# Reading a Binder Interface on an Hsp20/Alpha Crystallin Family Protein

The target is an Hsp20/alpha crystallin family protein from Symbiobacterium, and the sequence shown may be one domain of it.

Target sequence: MTKGHHEPPAQRAGPPVDLVRRGDRLVLLASLPGVKPSDLRVSIVGDRQVLLEGTVAYRHPLPRENLSLNERTYGPFSRTVQLPLPVDAGAVAVSFQDGVLAVDMRVRAEAVRLSWQSKEVWGGDRPR

Starting binder, a 64-residue minibinder: GRYDFGPIEFKGQTFFVLAPPKTEKTAEKVVDLYDPLGNKLVARLKVTFIYDENGNLSSTFEEL

Computed backbone of the complex, before any changes:
Amino acid sequence: MTKGHHEPPAQRAGPPVDLVRRGDRLVLLASLPGVKPSDLRVSIVGDRQVLLEGTVAYRHPLPRENLSLNERTYGPFSRTVQLPLPVDAGAVAVSFQDGVLAVDMRVRAEAVRLSWQSKEVWGGDRPR
Amino acid sequence: GRYDFGPIEFKGQTFFVLAPPKTEKTAEKVVDLYDPLGNKLVARLKVTFIYDENGNLSSTFEEL
Repeated sequence: MTKGHHEPPAQRAGPPVDLVRRGDRLVLLASLPGVKPSDLRVSIVGDRQVLLEGTVAYRHPLPRENLSLNERTYGPFSRTVQLPLPVDAGAVAVSFQDGVLAVDMRVRAEAVRLSWQSKEVWGGDRPR
Repeated sequence: GRYDFGPIEFKGQTFFVLAPPKTEKTAEKVVDLYDPLGNKLVARLKVTFIYDENGNLSSTFEEL
């Protein structure tokens, strides 16, 4: 009896995120409504990944089994966000307000210069 | 390398601070807590960080 494939255990989709950049600043915004800060861990892995871990808990007094429409994902989550440029983990500010996590990071100076030079390189020299 | 930012509860607010590398097992550092926009110093703490055998971080602090 085959009724379709048995999927692997449901993946916890990570929170929706934005990345925004201005100059040497790179900011990750993550929507984490209902997540307690004490249940949230933020890590920089290497210099180009942000790892977000935590738990989305069902907290409403009405029983969870009474949900008739369920688009929110509850339970533990883990999300790795690949950064487009390397960052300096020593220059990171993390805040959590109104259910939005902001990870404000500084792009490493050498990567900023290389990005600039790549854009200009079609007519320039490379130092030895 | 891995750099972990964990919460510290201070006067009903949660602040995220850089934890020491796990190789240190125990570390003390002075941490300045700022409001979410980073403009106003809220407190200066001496924080003691401890990693357990499973790598779980705990901390205690003393306001300076």

Everything below is computed, not measured: the structures are predicted models, and the effect of each sequence change was inferred from how a structure prediction model scored the interface.

## 1. Phe5Met

The first mutant replaced Phe5, in the binder's first strand, with methionine. It was predicted to be deleterious, so the starting design remained the parent.

In the parent, Phe5 paired backbone to backbone with the target's Val42, while its ring packed against the target's Val42, Val92 and Val94. The mutant's modelled complex did not settle into a trustworthy arrangement, so its contacts cannot be read. A likely reason is the loss of the aromatic ring: methionine is also hydrophobic, but it is flexible and may fill a valine-lined site less well.

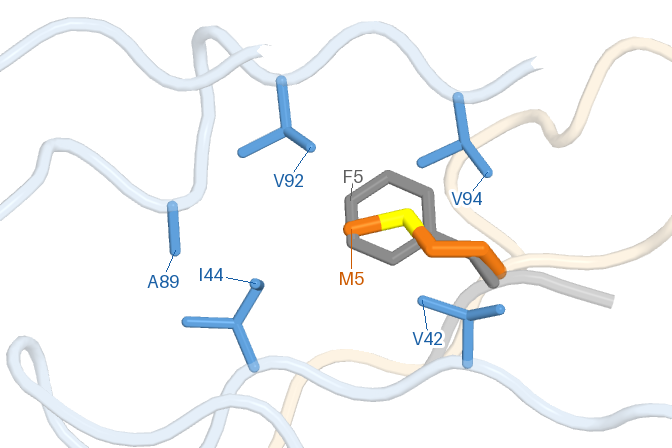
Close-up of Phe5Met, with the old side chain in gray, the new one in orange and the target's Val42, Ile44, Ala89, Val92 and Val94 in blue. Dashes in these pictures mark polar contacts in a single prediction; some don't hold up in repeat predictions, and the text doesn't count them.

## 2. Glu9Ala

Glu9, near the end of the binder's first strand, became alanine in the next mutant. The replacement was computed to be neutral, and the starting design was kept as the parent.

Glu9 made no lasting contact with the target, and neither did Ala9. Removing a charged side chain that the target does not meet probably costs the interface little, which fits the result.

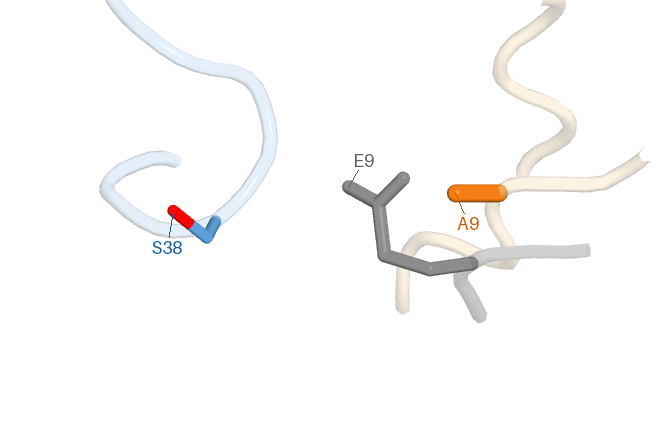
Close-up of Glu9Ala, with the target's Ser38 drawn.

## 3. Pro7Leu

This mutant replaced Pro7, also in the first strand, with leucine. By the score it was level with the parent, and the replacement was not carried forward.

Pro7 had rested against the target's Pro37 and Ser38. Leu7 kept the contact with Pro37 but not the one with Ser38. Elsewhere, binder Phe5 gained a contact with the target's Ile44, while binder Phe16 lost one with Leu40. One hydrophobic side chain had taken the place of another, and these small gains and losses may simply have offset each other.

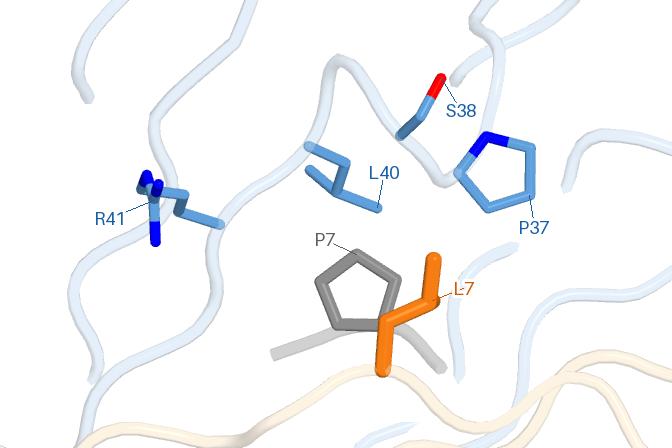
Close-up of Pro7Leu, with the target's Pro37, Ser38, Leu40 and Arg41 drawn.

## 4. Phe16Leu

Phe16, in the binder's second strand, was replaced with leucine. The mutant was expected to be a stronger binder than the parent, and it became the new parent, with Leu16 carried forward.

Phe16 had packed against the target's Leu40 and Val94. Leu16 sat against Val42 and Val94 and also formed a backbone-to-backbone hydrogen bond with Val94. The whole binder shifted somewhat on the target. Phe5 now reached Ile44, and Gln13 both hydrogen-bonded to and packed against the target's Gln97, although Pro7 lost its contact with Pro37. The smaller leucine may have let the second strand settle closer to the target's edge, but the shift makes it hard to credit the side chain alone.

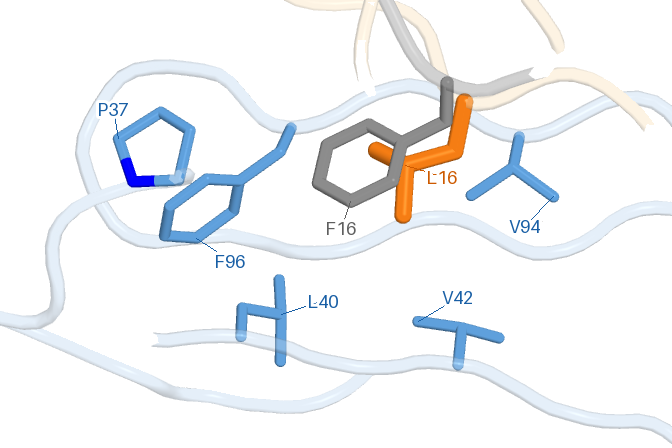
Close-up of Phe16Leu, with the target's Pro37, Leu40, Val42, Val94 and Phe96 drawn.

## 5. Thr14Pro + Leu16Ala

Two replacements in the second strand came together here: Thr14 to proline and Leu16 to alanine. The double mutant was predicted to be strongly deleterious, and the parent stood.

In the parent, Thr14 packed against the target's Pro37 and Phe96 and paired with Phe96 through the backbone. Leu16 covered Val42 and Val94 and paired with Val94 in the same way. The mutant gave no reliable complex from which to read new contacts. Proline lacks the backbone hydrogen that strands use in pairing, and alanine offers much less hydrophobic surface than leucine, so either change could plausibly have done harm. The pair cannot show which mattered more.

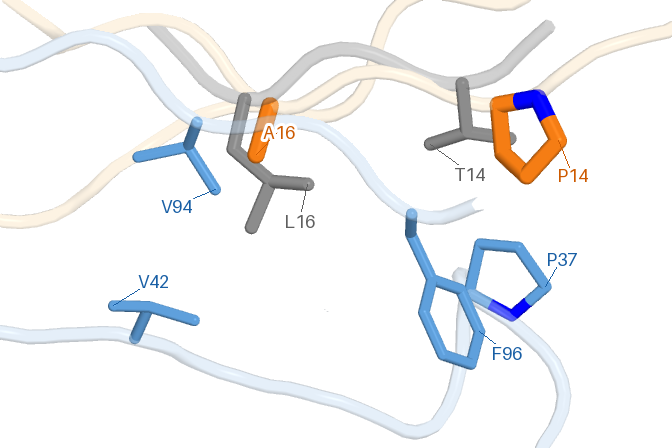
Close-up of Thr14Pro and Leu16Ala, with the target's Pro37, Val42, Val94 and Phe96 drawn.

## 6. Pro36Val

Pro36, in the loop after the binder's third strand, became valine. The replacement was computed to be favorable, and the mutant became the new parent, now carrying Leu16 and Val36.

Pro36 had touched the target's Ala93, Ala102 and Asp104. Val36 kept all three contacts, added Val94, and formed a hydrogen bond to Ser95 through its own backbone. Its neighbor Leu37 gained a contact with the target's Val100, while Gln13 no longer packed against Gln97. Valine is hydrophobic and suits a surface rich in alanine and valine. That match, together with the added backbone bond, probably accounts for the gain.

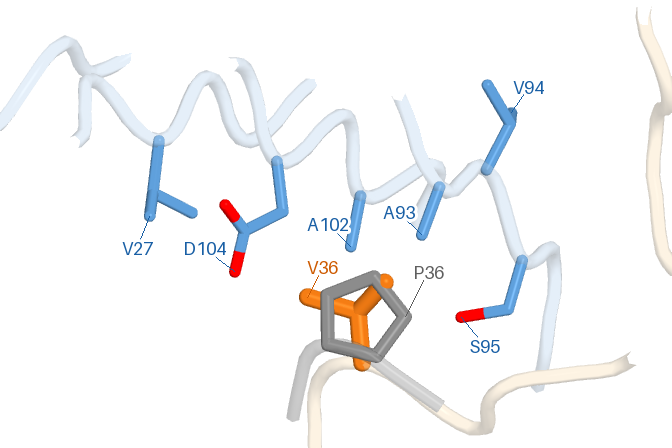
Close-up of Pro36Val, with the target's Val27, Ala93, Val94, Ser95, Ala102 and Asp104 drawn.

## 7. Tyr3Phe + Asp35Asn

This double mutant replaced Tyr3, in the first strand, with phenylalanine and Asp35, at the end of the third, with asparagine. It was inferior to the parent by a wide margin in the score, and neither replacement was kept.

Tyr3 had paired with the target's Ile44 through the backbone and packed against Ile44 and Ala89. Asp35 had only grazed Ser95 and Gln97. The mutant's complex was too uncertain to interpret. Phenylalanine lacks tyrosine's hydroxyl and asparagine lacks aspartate's charge, but the parent's contacts assign no clear role to either group. The size of the drop is therefore unexplained, and the two replacements cannot be separated.

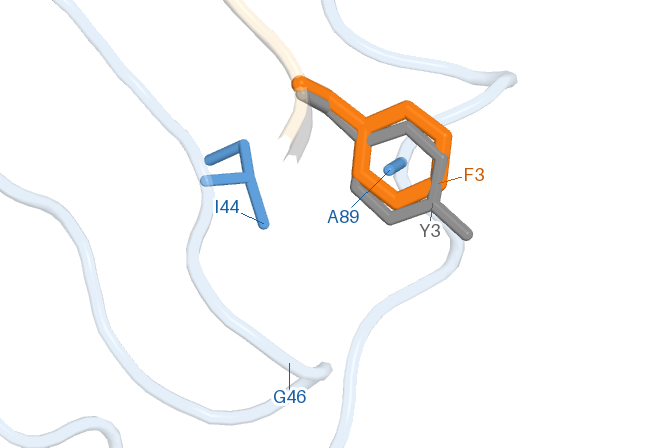
Close-up of Tyr3Phe, with the target's Ile44, Gly46 and Ala89 drawn.

## 8. Leu18Tyr

Leu18, further along the second strand, was replaced with tyrosine. The mutant was expected to be a far weaker binder, and the parent was unchanged.

Leu18 had made only light contact with the target's Ala89 and Gly90. With tyrosine in its place, the model no longer placed the binder with confidence. Tyrosine is bulkier than leucine and carries a polar hydroxyl, so it may have been hard to accommodate beside these small residues. Such light contacts do not by themselves explain so large a loss.

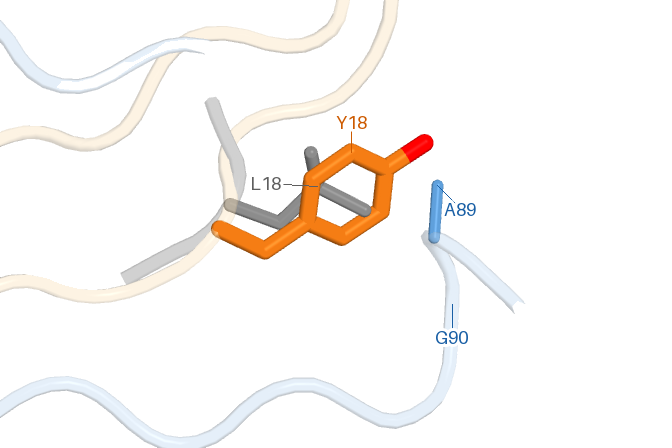
Close-up of Leu18Tyr, with the target's Ala89 and Gly90 drawn.

## 9. Pro7Leu

The replacement of Pro7 with leucine was tried again, this time on the parent carrying Leu16 and Val36. Here it was computed to be highly unfavorable, and Pro7 was retained.

Pro7 had only brushed the target's Pro37. Leu7 packed against Pro37, Leu40 and Val42, and the binder moved. Arg2 reached Val45, Leu16 reached Val92, and Leu57 reached the target's Arg41. In exchange, Tyr3 lost its packing on Ile44, and Phe5 lost Val92 and Val94. The larger leucine may have drawn the first strand away from its earlier fit, trading established contacts for new ones. The same replacement had been neutral in the starting design, so its effect depended on the surrounding sequence.

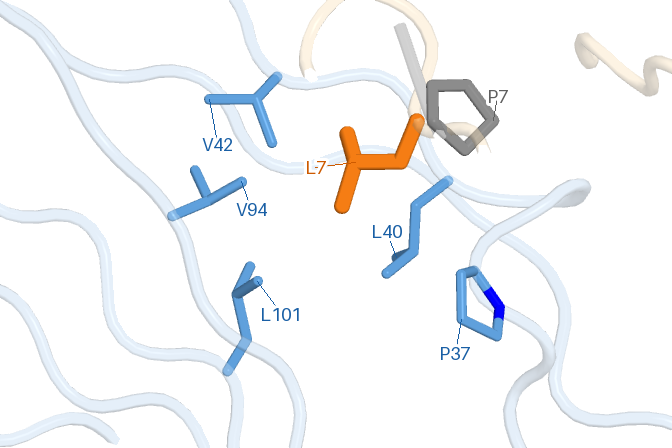
Close-up of Pro7Leu in the later parent, with the target's Pro37, Leu40, Val42, Val94 and Leu101 drawn.

## 10. Leu16Lys

In this mutant, Leu16 gave way to lysine. The replacement was predicted to be severely deleterious, and leucine stayed in the parent.

Leu16 had packed against the target's Val42 and Val94 and paired with Val94 through the backbone. No dependable complex was predicted for the lysine version. Lysine puts a positive charge where the parent had a hydrophobic side chain facing two valines, and that mismatch is the likely cause.

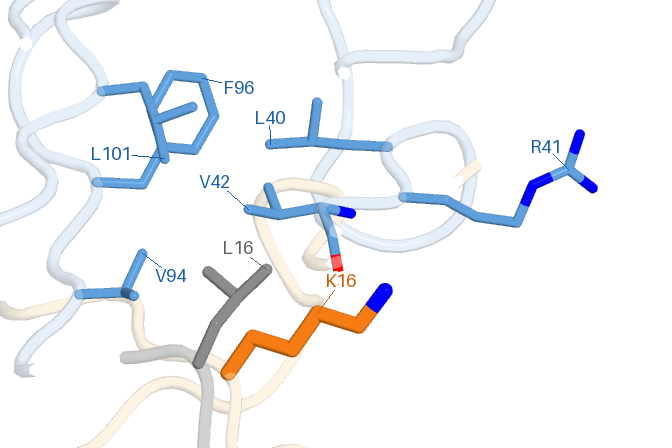
Close-up of Leu16Lys, the mutant laid onto the parent's pose, with the target's Leu40, Arg41, Val42, Val94, Phe96 and Leu101 drawn.

## 11. Arg2Tyr

Arg2, at the start of the first strand, was exchanged for tyrosine. By the score the mutant was far inferior, and the parent kept its arginine.

Arg2 had formed a salt bridge with the target's Glu53, along with a hydrogen bond to Ser43 and packing against it. Tyr2 kept both contacts with Ser43 and added Val45, but the salt bridge was gone. Elsewhere, Asp4 formed a salt bridge with the target's Arg41 and Gln13 packed against Gln97, while Leu37 lost Leu29. Since tyrosine has no positive charge to offer Glu53, the lost salt bridge is the most plausible reason for the drop, and the gains elsewhere evidently did not make up for it.

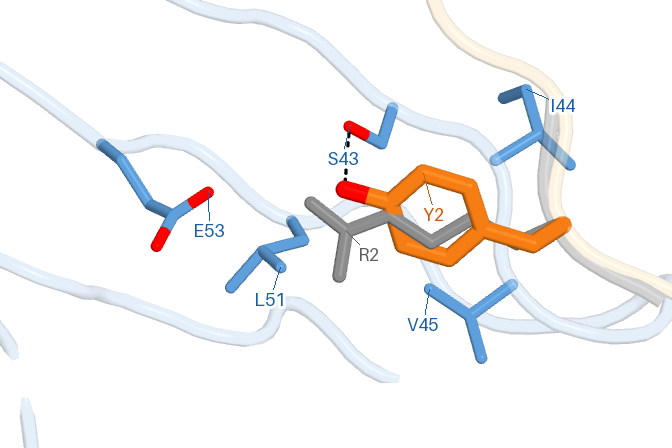
Close-up of Arg2Tyr, with the target's Ser43, Ile44, Val45, Leu51 and Glu53 drawn.

## 12. Leu16Phe + Tyr34Val

Two replacements were made together: Leu16 to phenylalanine, the residue originally found there, and Tyr34, in the third strand, to valine. The double mutant was computed to be favorable, and it became the new parent, with Phe16, Val34 and Val36.

Leu16 had packed against the target's Val42 and Val94. Phe16 kept both, along with the backbone pairing to Val94, and added Pro37, Leu40 and Leu101. Val34 held the contact with Ala93 that Tyr34 had made, while Phe5 lost its contact with Val94. The large aromatic ring probably covered more of this hydrophobic surface, but the two replacements were not tested apart, so the gain belongs to the pair. Leucine had been the better choice at position 16 in the starting design, which suggests that the preference there shifts with its surroundings.

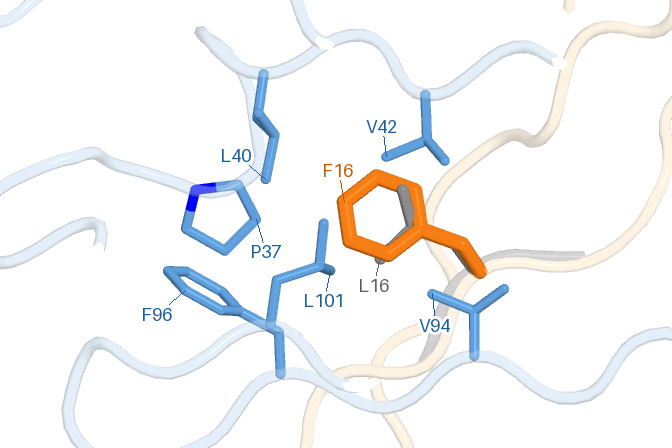
Close-up of Leu16Phe, with the target's Pro37, Leu40, Val42, Val94, Phe96 and Leu101 drawn.

## 13. Asp32Glu + Asn39Asp

This mutant replaced Asp32, in the third strand, with glutamate and Asn39, in the fourth, with aspartate. The pair was predicted to be neutral, and the parent was not changed.

Neither original residue had a lasting contact with the target. Glu32 gained none, but Asp39 was modelled in a salt bridge with the target's Arg22. Opposite charges make that contact reasonable, yet it brought no visible benefit, perhaps because it lay apart from the main interface.

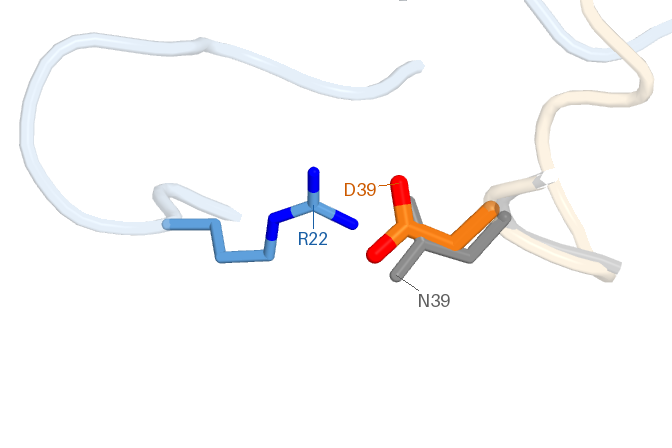
Close-up of Asn39Asp, with the target's Arg22 drawn.

## 14. Asn39Asp

Here Asn39 alone became aspartate. The mutant scored about the same as the parent, which was retained.

This time Asp39 made no steady contact with the target, and the salt bridge to Arg22 did not reappear. That contact therefore looks unreliable, and a new charge with no settled partner would be expected to add little.

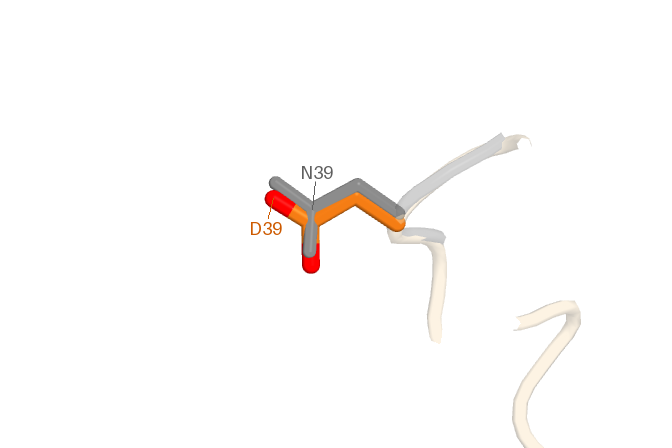
Close-up of Asn39Asp on its own, with no target residue near enough to be drawn.

## 15. Asp32Glu

The other half of the earlier pair, Asp32 to glutamate, was also made alone. It too was computed to be neutral, and Asp32 remained in the parent.

Neither side chain had a stable contact with the target. The replacement keeps the negative charge and only lengthens the side chain, so a negligible effect at a position away from the interface is unsurprising.

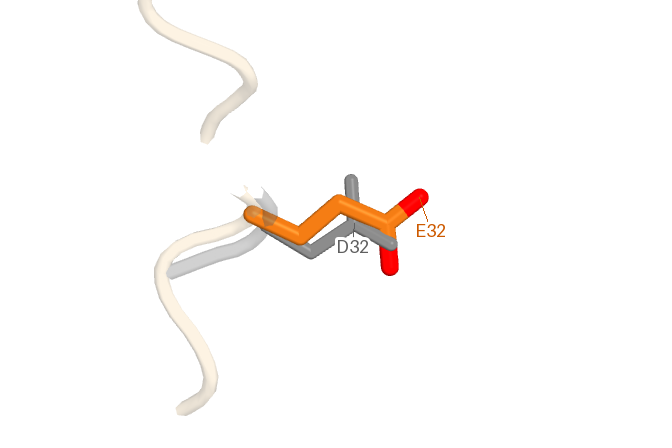
Close-up of Asp32Glu, with no target residue near enough to be drawn.

## 16. Thr23Ser

Thr23, in a loop of the binder, was replaced with serine. No real change in binding was predicted, and the parent was kept.

The target was out of reach of both residues. Serine keeps the hydroxyl and loses only a methyl group, a small change in a place where the interface is unlikely to notice it.

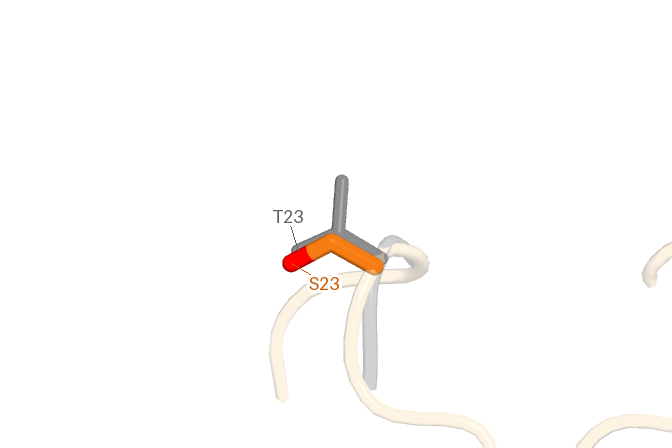
Close-up of Thr23Ser, with no target residue near enough to be drawn.

## 17. Gly1Ser + Val34Trp

In this double mutant, Gly1 at the binder's start became serine and Val34 became tryptophan. Together they were expected to leave binding about as strong as before, and neither was carried forward.

Gly1 had paired with the target's Gly46 through the backbone, and Ser1 did the same. Val34 had packed against Ala93, whereas Trp34 made only glancing contact with Ala93, Val94 and Ser95. The much larger ring system evidently found no firm hold there. Because the two came together, a small effect of one could be hiding an opposite effect of the other.

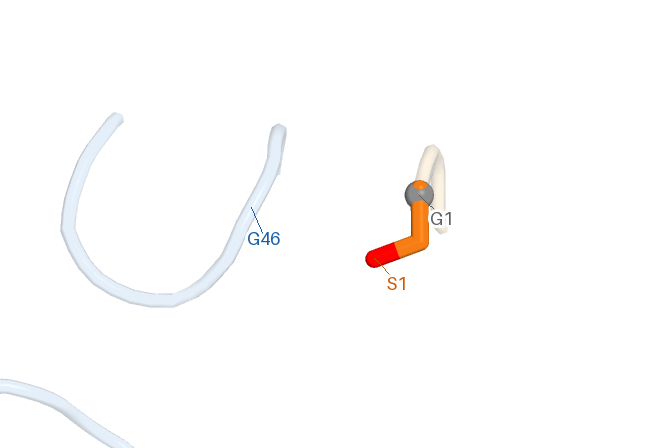
Close-up of Gly1Ser, with the target's Gly46 drawn.

## 18. Phe5Met + Asp35Ser

Phe5 to methionine returned, now paired with Asp35 to serine. The double mutant was predicted to be a weaker binder, and the parent stood.

Met5 kept the backbone pairing with the target's Val42 and the packing against Val42, Ile44 and Val92. Ser35 retained a slight touch on Ser95 but lost the one on Gln97. Further off, Phe16 lost Pro37 and Val36 lost Val94. Methionine's lack of an aromatic ring may again have weakened the fit, in line with the earlier single mutant, but the contribution of Ser35 was not isolated.

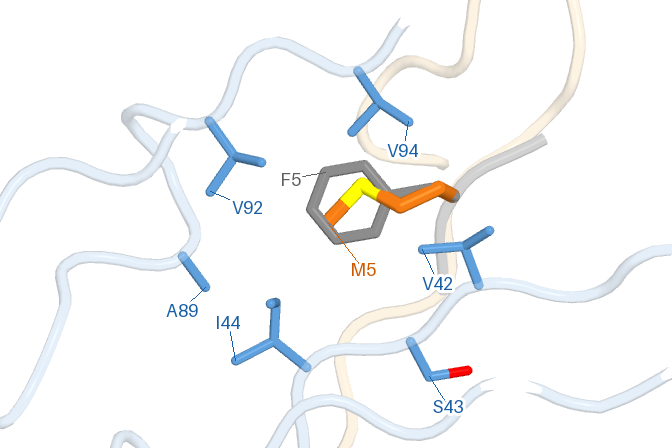
Close-up of Phe5Met in the later parent, with the target's Val42, Ser43, Ile44, Ala89, Val92 and Val94 drawn.

## The final design

The best design of the run was the parent carrying Phe16, Val34 and Val36. Because position 16 had returned to phenylalanine, it differs from the starting sequence only by Tyr34Val + Pro36Val. It was predicted to be a far stronger binder than the start, with a confidently modelled interface.

Final binder: GRYDFGPIEFKGQTFFVLAPPKTEKTAEKVVDLVDVLGNKLVARLKVTFIYDENGNLSSTFEEL

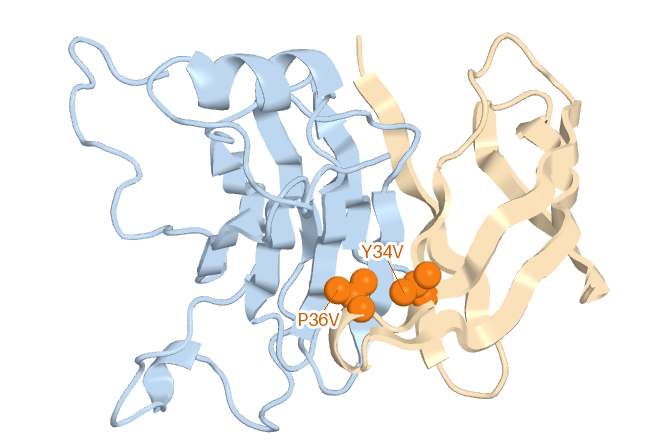
The whole final complex, with the target in pale blue, the binder in pale orange, and the side chains that differ from the start shown as orange spheres.

## What this target wants from a binder

The predictions favor a binder whose first two strands pair with the target's exposed backbone while hydrophobic side chains cover the surface around Leu40, Val42, Val92 and Val94. Position 5 favors phenylalanine: methionine was unfavorable alone and again alongside a second change. Position 16 needs a large hydrophobic side chain. Leucine and phenylalanine each did well in different surroundings, whereas lysine was strongly unfavorable. Alanine also failed badly there, though only together with Thr14Pro.

Position 2 favors arginine, which can meet both Ser43 and the negative charge of Glu53; tyrosine kept the first contact and lost the second. In the loop, valine at position 36 is favored over proline, against a surface that includes Ala93, Val94 and Ala102. Valine at position 34 is part of the best design, but its own contribution is unproven.

Some positions call for restraint. Proline is the safer choice at position 7, since leucine was neutral in one parent and very unfavorable in another. Leucine is favored over tyrosine at position 18, despite its light contacts. Tyr3, Thr14 and Asp35 are best left alone for now, because they were changed only in losing pairs and their separate roles are unknown.

Changes at positions 9, 23, 32 and 39, which had no steady contact with the target, were all neutral. The predictions therefore favor spending effort on the strands and loop that meet the target, keeping charge out of the hydrophobic center, and retesting a replacement whenever its surroundings change.